Student: How does a small helical protein grip a surface where greasy methionines and valines lie among acidic side chains? The target is a lysozyme inhibitor LprI-like N-terminal domain-containing protein from Azospirillaceae.

Target sequence: MSGARKEPNMRCLSAMMLVILFGITPAYADDCENAVDQAAMNTCAAEAYAQADKQLNERYKEVMATLDPARQDALKQAQRDWIKYRDSHCKAEAAAVQGGTMYGAVLNACLAETTKDRVEKLK

Starting binder, 81 residues: QEEEELTEDEKKFMQEMLRLYKEGKKEFKKKAKEEKGDDFSAEDEFKAVQEFHEEFMKKMEKKFKKSGSEELKLFRKMFGQ

Structure prediction before any mutation:
């Protein structure tokens, strides 16, 4: 009946232990789940940000096309200010891991997430 | 290139740590927003992320100090510890 028991390895233990520690169940993976090394993780996060930025620019153009000139000027200024805010905010968040090899991935994930939220708020 | 050849187990560990960092951050922000309601500010969001970061580092350091130096070494390299 019973076969040889293999000690849980780092992957199995880590997943189960993290669920216990944080109460976070494994969820559906995001865009970067298939990254296979550190460089791939950083690149994937940068690509996620680039895609979110493209979506933002498209939504911005769509909204601008619906506005009169005075509202266009107001939205343009608001967007420039928001971009400055986004960049500063995400640098501040990532500073906690500055010097680590995950810095780029953490920064770009923040940029992507914040940019996706902005796309949803533009009408 | 910064990296030497990583084992498959090391790659999976790094993927899991990043995933849990991102998901845990999102959950802390969500909980803070639910508790504060319509008064949730950008400062509240930043504080929630900082609290998550500190809790994540504390719990992972404690966990890996107990279970193995290899995990601790890689964790510290990833997160600047």
């Amino acid at each position: 009946m019973s076969g040889a028991r293999k000690e849980p390895n780092m992957r199995c233990l880590s997943a189960m232990m993290l669920v216990i520690l944080f109460g976070i169940t494994p969820a559906y993976a995001d865009d970067c789940e298939n990254a296979v090394d550190q460089a791939a993780m950083n690149t994937c996060a940068a690509e996620a940000y680039a895609q979110a930025d493209k979506q933002l620019n498209e939504r911005y153009k769509e909204v601008m096309a619906t506005l009169d000139p005075a509202r266009q000027d107001a939205l343009k200024q608001a967007q420039r200010d928001w971009i400055k805010y986004r960049d500063s905010h995400c640098k501040a968040e990532a500073a906690a891991v500055q010097g680590g090899t995950m810095y780029g991935a953490v920064l770009n994930a923040c940029l992507a997430e914040t940019t996706k939220d902005r796309v949803e708020k533009l009408k | 290139q910064e990296e030497e050849e990583l084992t498959e187990d090391e790659k999976k560990f790094m993927q899991e740590m990043l995933r849990l960092y991102k998901e845990g951050k999102k959950e802390f922000k969500k909980k803070a927003k639910e508790e504060k309601g319509d008064d949730f500010s950008a400062e509240d969001e930043f504080k929630a992320v900082q609290e998550f970061h500190e809790e994540f580092m504390k719990k992972m350091e404690k966990k890996f100090k107990k279970s193995g130096s290899e995990e601790l070494k890689l964790f510290r390299k990833m997160f600047g510890q």

Tutor: It has to bury nonpolar surface while leaving charges with partners or water. The structures and binding effects here, however plausible, are computed rather than measured. I'll mark target residues as such; all others are the binder's.

Student: Should E3S+G80I be avoided in the first round?

Tutor: Yes, predicted binding drops. Loop residue E3 sits against the like charge of target D37, and G80, in another loop, grazes target Q98, G99 and G100. The variant has no reliable pose, so the cause is unclear.

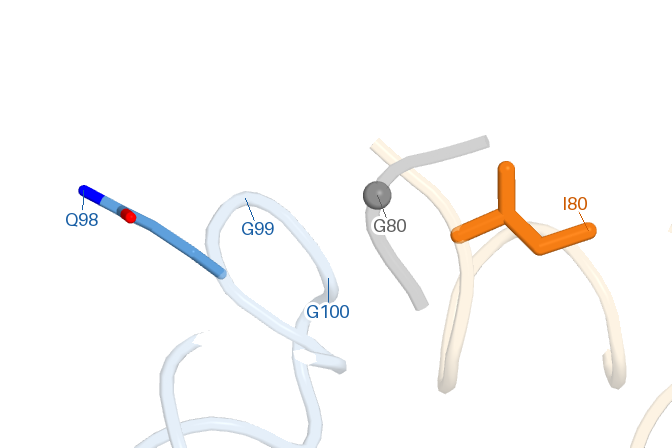
G80I beside target Q98, G99 and G100, with the old side chain gray, the new one orange and target residues blue. Throughout, dashed lines are the polar contacts of just the one model drawn; some don't hold up in repeat predictions, and the text doesn't count them.

Student: Does Y21M+K29H make a weaker binder?

Tutor: Yes, far weaker in the prediction. In helix 1, Y21 rests on target V106 and K29 forms a salt bridge with target E113. The variant cannot be placed confidently; losing either the ring or the dependable positive charge could be responsible.

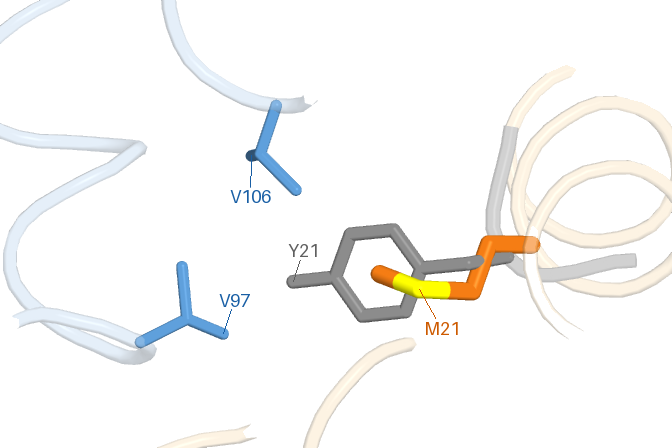
Y21M, overlaid on the earlier pose, with target V97 and V106.

Student: Is D9E+F46L an improvement or a regression?

Tutor: A predicted improvement, and it becomes the running best. Position 9 in helix 1 has no lasting contact either way. In helix 2, leucine covers target H89, A92 and E93 as phenylalanine does. The pose shifts: E45 hydrogen-bonds to target H89, and K29 trades target E113 for E93. Perhaps the smaller side chain seats better, though neither edit is tested alone.

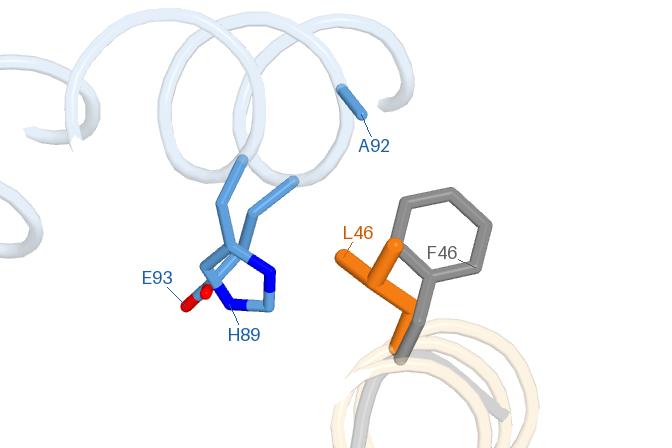
F46L with target H89, A92 and E93, the old binder overlaid on the new pose.

Student: Does E9M+A42G retain, exceed or fall short of the running best?

Tutor: It retains the predicted binding, so the running best stands. Position 9 stays off the target. A42 in helix 2 leans on target Y85, whereas glycine only brushes target Y85 and H89, suggesting that methyl group matters little.

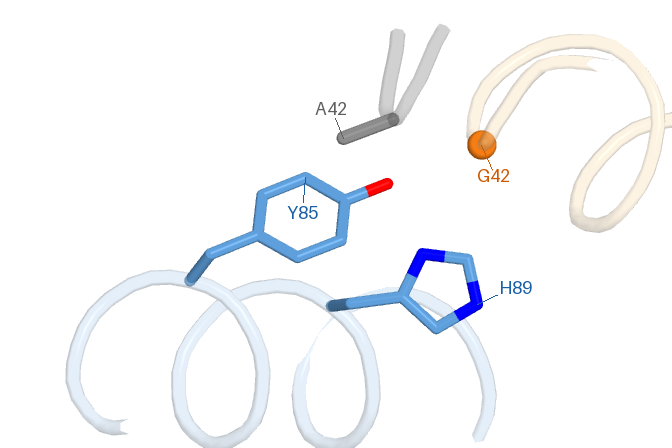
A42G near target Y85 and H89.

Student: Sort E9D+F79R: stronger, weaker or no change?

Tutor: Much weaker, as modelled, with no trustworthy pose. D9 merely restores the starting residue, so I suspect helix 3, where a charge replaces the ring lying against nonpolar target V97.

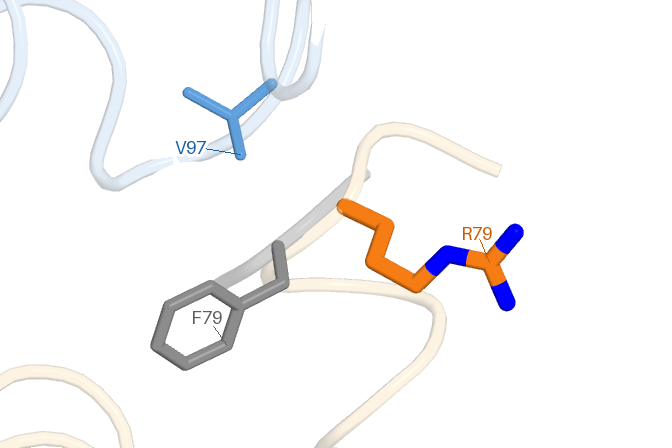
F79R beside target V97.

Student: Does binding rise after F79Y?

Tutor: No, it is predicted to fall. Tyrosine keeps target V97 and reaches target M102 as the pose moves. Its hydroxyl may be costly to bury in such greasy surroundings.

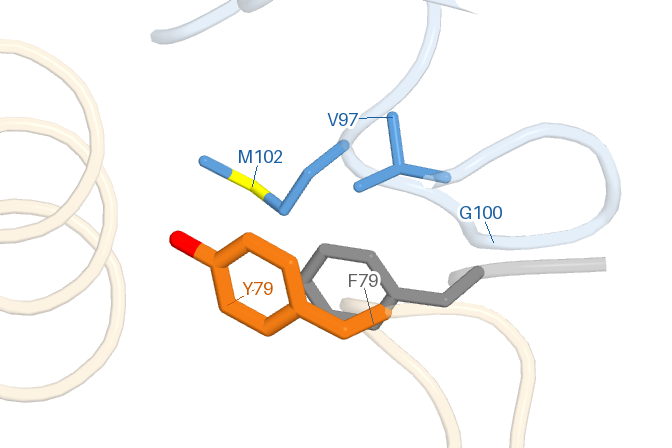
F79Y with target V97, G100 and M102.

Student: Should K11R+M78F be avoided?

Tutor: Yes, computed binding drops. K11 in helix 1 touches target V36. M78 in helix 3 lies on target M102 and makes backbone hydrogen bonds with target T101 and M102. A rigid ring might crowd that pairing, but the pose is too uncertain to tell.

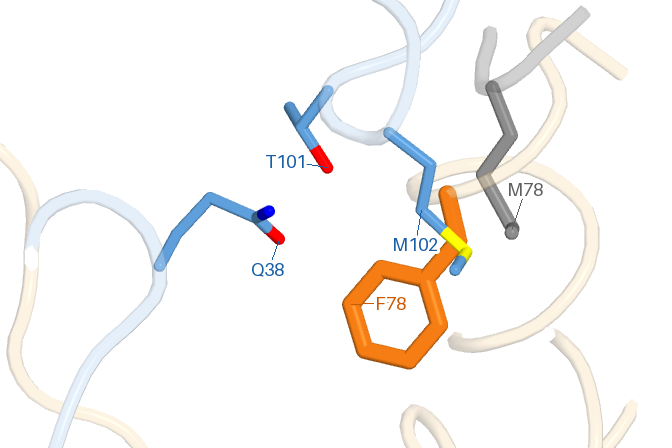
M78F with target Q38, T101 and M102.

Student: Might M14Q+K22L weaken the binder?

Tutor: No, it is predicted to be stronger, and both helix 1 edits carry forward. Q14 exchanges methionine's packing on target Q38 and M41 for a hydrogen bond to target Q38. Where K22 has no steady partner, leucine meets target Y28, V106 and A109. Amide pairs with amide and hydrocarbon with hydrocarbon, so either could help.

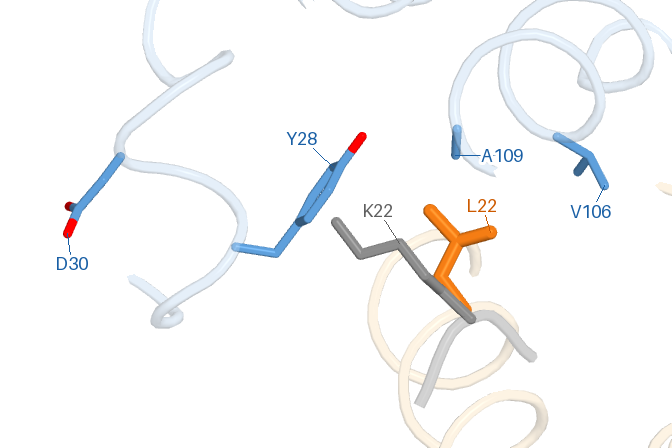
K22L with target Y28, D30, V106 and A109.

Student: Is L22M+H53Y a step forward or back?

Tutor: A step back, by prediction. M22 holds target V106 but loses target Y28 and A109. In helix 2, Y53 keeps histidine's packing and hydrogen bond at target A96 and adds target V97. Branched leucine may fill its patch better, or tyrosine may be too bulky.

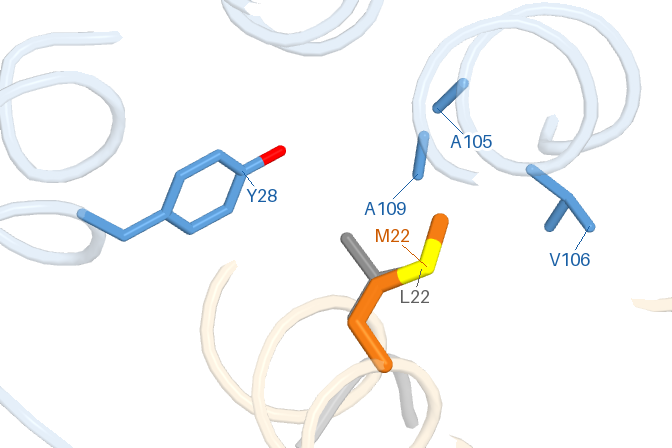
L22M with target Y28, A105, V106 and A109.

Student: How does F79I compare with the running best?

Tutor: It exceeds it in predicted binding and takes its place. Isoleucine touches target M102 as well as V97. Tyrosine does too, so the advantage probably lies in a compact, wholly nonpolar shape. As the binder resettles, Q15 gains packing on target V36 and D37, while L22 leaves target Y28.

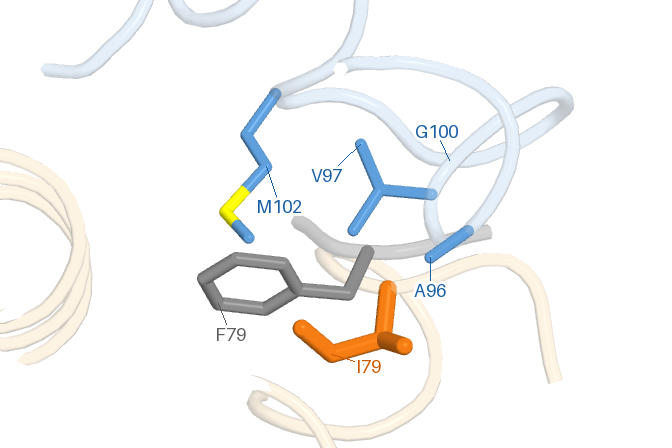
F79I with target A96, V97, G100 and M102.

Student: Which bin does L46T+K77H go in?

Tutor: Weaker predicted binder. H77 in helix 3 preserves lysine's packing and backbone hydrogen bond with target T101. T46, however, loses hold of target H89, A92 and E93, so the likelier problem is that threonine is too short and polar.

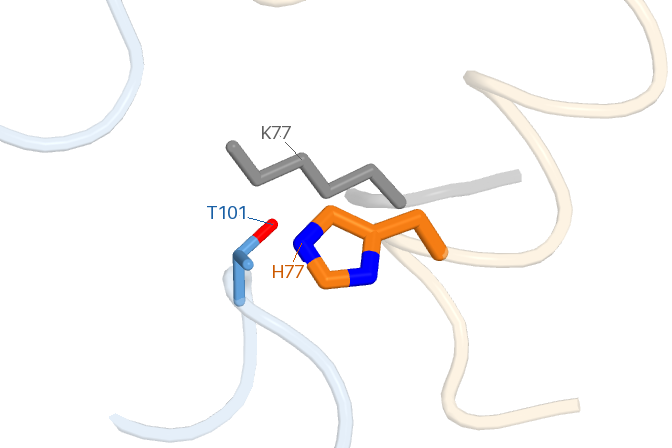
K77H beside target T101.

Student: Does binding rise with K63E+M78R?

Tutor: No, it falls sharply in the model. E63 in helix 2 skims target M17 and L21, where lysine has no steady contact. R78 hydrogen-bonds to target Q38 and T101, but the backbone pairing with target T101 and M102 disappears, as does Q14's hold on target Q38. The new bonds apparently cannot repay those losses.

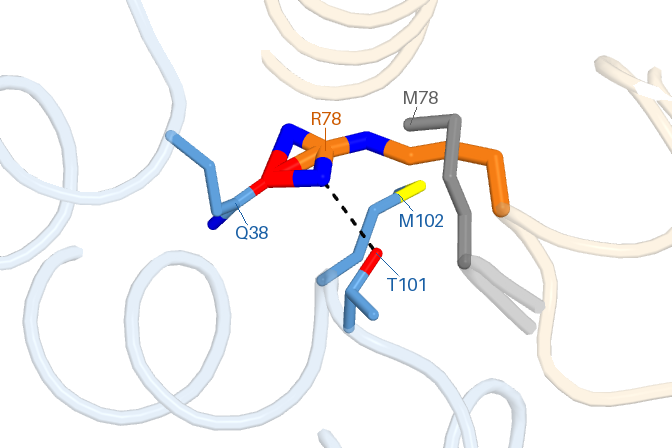
M78R with target Q38, T101 and M102.

Student: Should E27W be avoided?

Tutor: Not necessarily; it is predicted to be neutral, and is not kept. In helix 1, tryptophan settles on target I24, which glutamate only grazes. This greasy stretch near the target's N terminus lies outside the main site and seems to offer little.

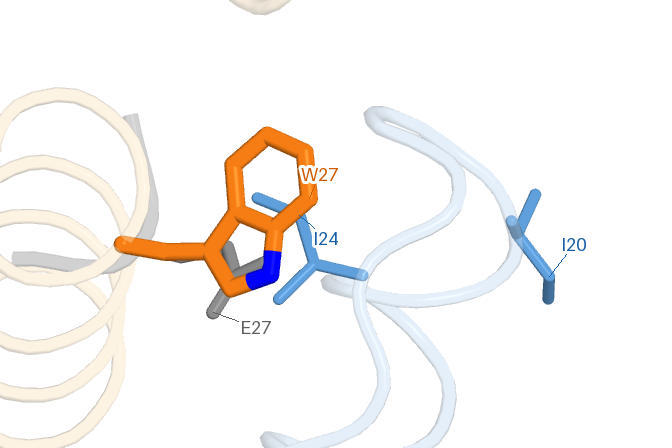
E27W with target I20 and I24.

Student: Would Q15M+H53Q give a weaker binder?

Tutor: Not weaker, just equivalent in the prediction. M15 in helix 1 gives up a hydrogen bond to target A35's backbone but packs more widely, including on target M41. Q53 leaves target A96 to bond with target E93's backbone, and K29 and E45 lose their polar links. Gains and losses may cancel.

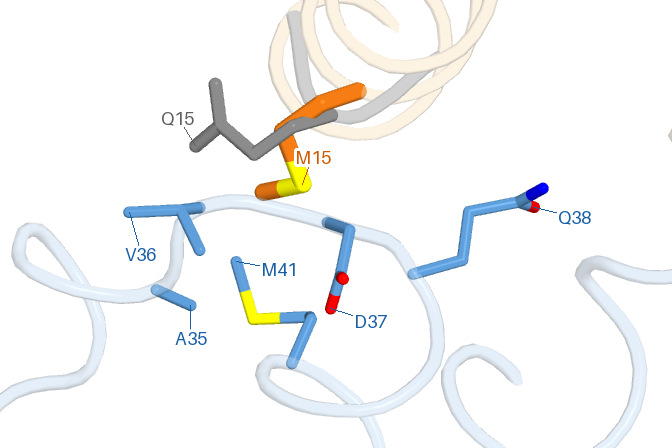
Q15M with target A35, V36, D37, Q38 and M41.

Student: Is K12R+K26R an improvement or a regression?

Tutor: Neither; it is modelled on par. In helix 1, position 12 stays free, while R26 turns a glancing contact with target E113 into a salt bridge. Q15 loses its bond to target A35, which may offset that.

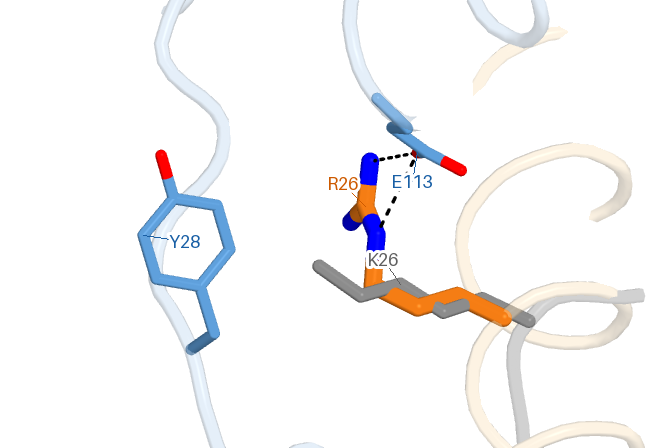
K26R with target Y28 and E113.

Student: Does K63E+M78S match, beat or trail the running best?

Tutor: It matches it in predicted binding. E63 touches target M17. S78 drops methionine's packing and hydrogen-bonds to target Q38, and the backbone pairing survives. Since both variants carry K63E, the earlier large fall points to arginine. Position 78 seems to need intact backbone bonds more than a greasy side chain.

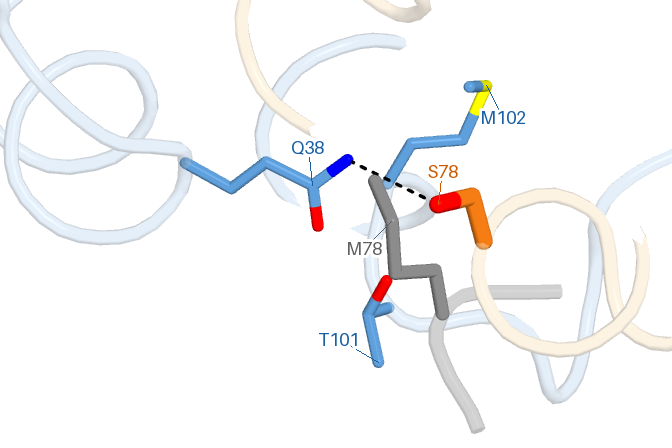
M78S with target Q38, T101 and M102.

Student: Where would you sort E27V?

Tutor: Under no predicted change. Valine packs on target I24 as tryptophan does, and R19 gains a salt bridge with target D30. The contacts don't explain why that brings no benefit.

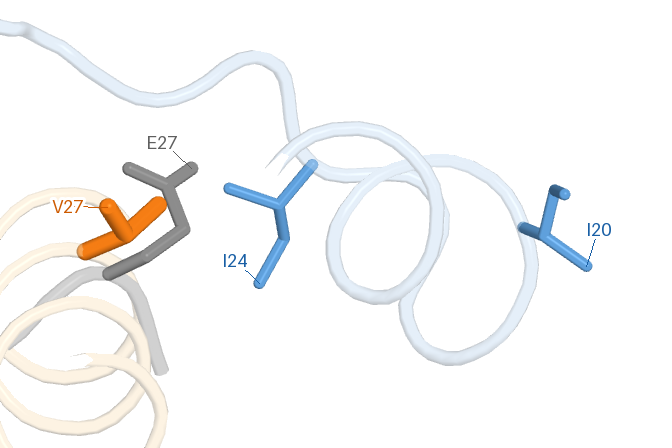
E27V with target I20 and I24.

Student: Does L20A+A42I raise binding?

Tutor: No, the prediction stays flat. Position 20 in helix 1 goes from no steady contact to brushing target L18. I42 rests on target Y85 as alanine does, so this spot seems tolerant of size.

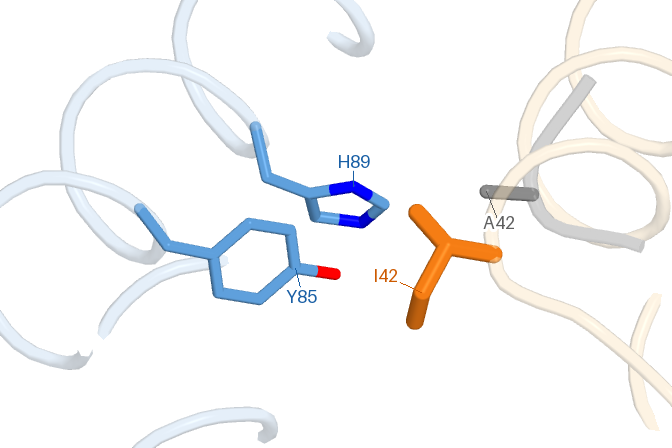
A42I with target Y85 and H89.

Student: Should E23N+F28D be avoided?

Tutor: No, it boosts predicted binding and becomes the running best. In helix 1, N23 just reaches target A29, and position 28 has no steady contact before or after. The pose shifts so that K25 and K29 pack on target E93. Removing a negative charge near an acidic surface might help, but the effect looks indirect and belongs to the pair.

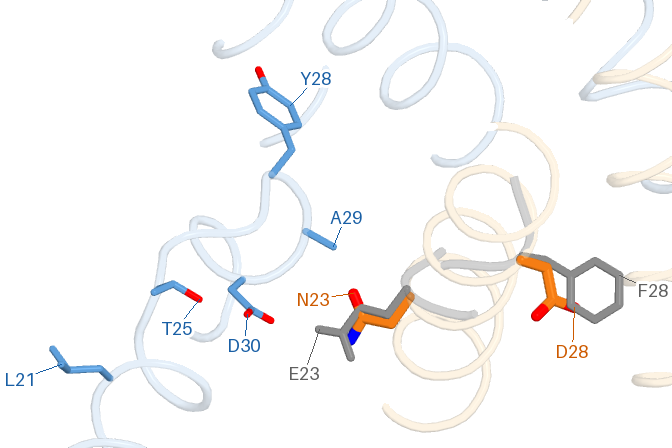
E23N+F28D with target L21, T25, Y28, A29 and D30.

Student: Which design is best overall?

Tutor: That one, carrying D9E+M14Q+K22L+E23N+F28D+F46L+F79I. Its predicted binding is far better than the start's, and its modelled interface is confident.

Final sequence: QEEEELTEEEKKFQQEMLRLYLNGKKEDKKKAKEEKGDDFSAEDELKAVQEFHEEFMKKMEKKFKKSGSEELKLFRKMIGQ

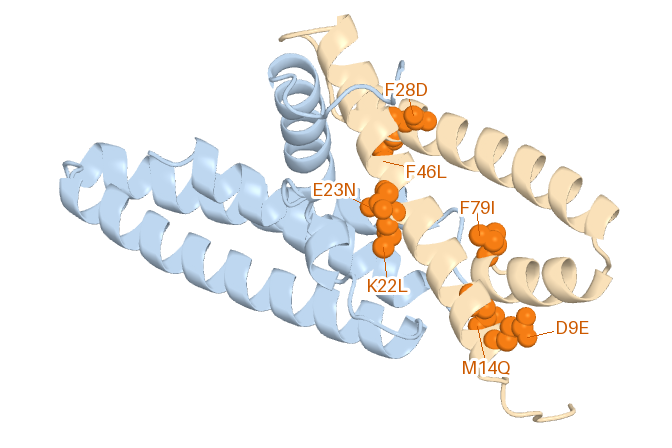
The final complex, with the target pale blue, the binder pale orange and side chains that differ from the start as orange spheres.

Student: So what does this target want from a binder?

Tutor: The predictions favor a nonpolar center, with L18, Y21 and L22 covering target M41, M102 and V106. They favor compact, branched side chains at 79, against target V97 and M102, and at 46, against target H89, A92 and E93. Backbone pairing from 77 and 78 to target T101 and M102 appears important.

Around that center, the favored design puts an amide at 14 for target Q38, an acid at 45 for target H89, and positive charges at 25 and 29 facing target E93, with K29 also reaching target E113. The predictions argue against arginine at 78 and tyrosine at 79 and, less directly, against a ring at 78, a charge at 79, a short polar residue at 46, or replacing Y21 and K29 together. Extra nonpolar bulk at 27 or 42 brings no predicted gain.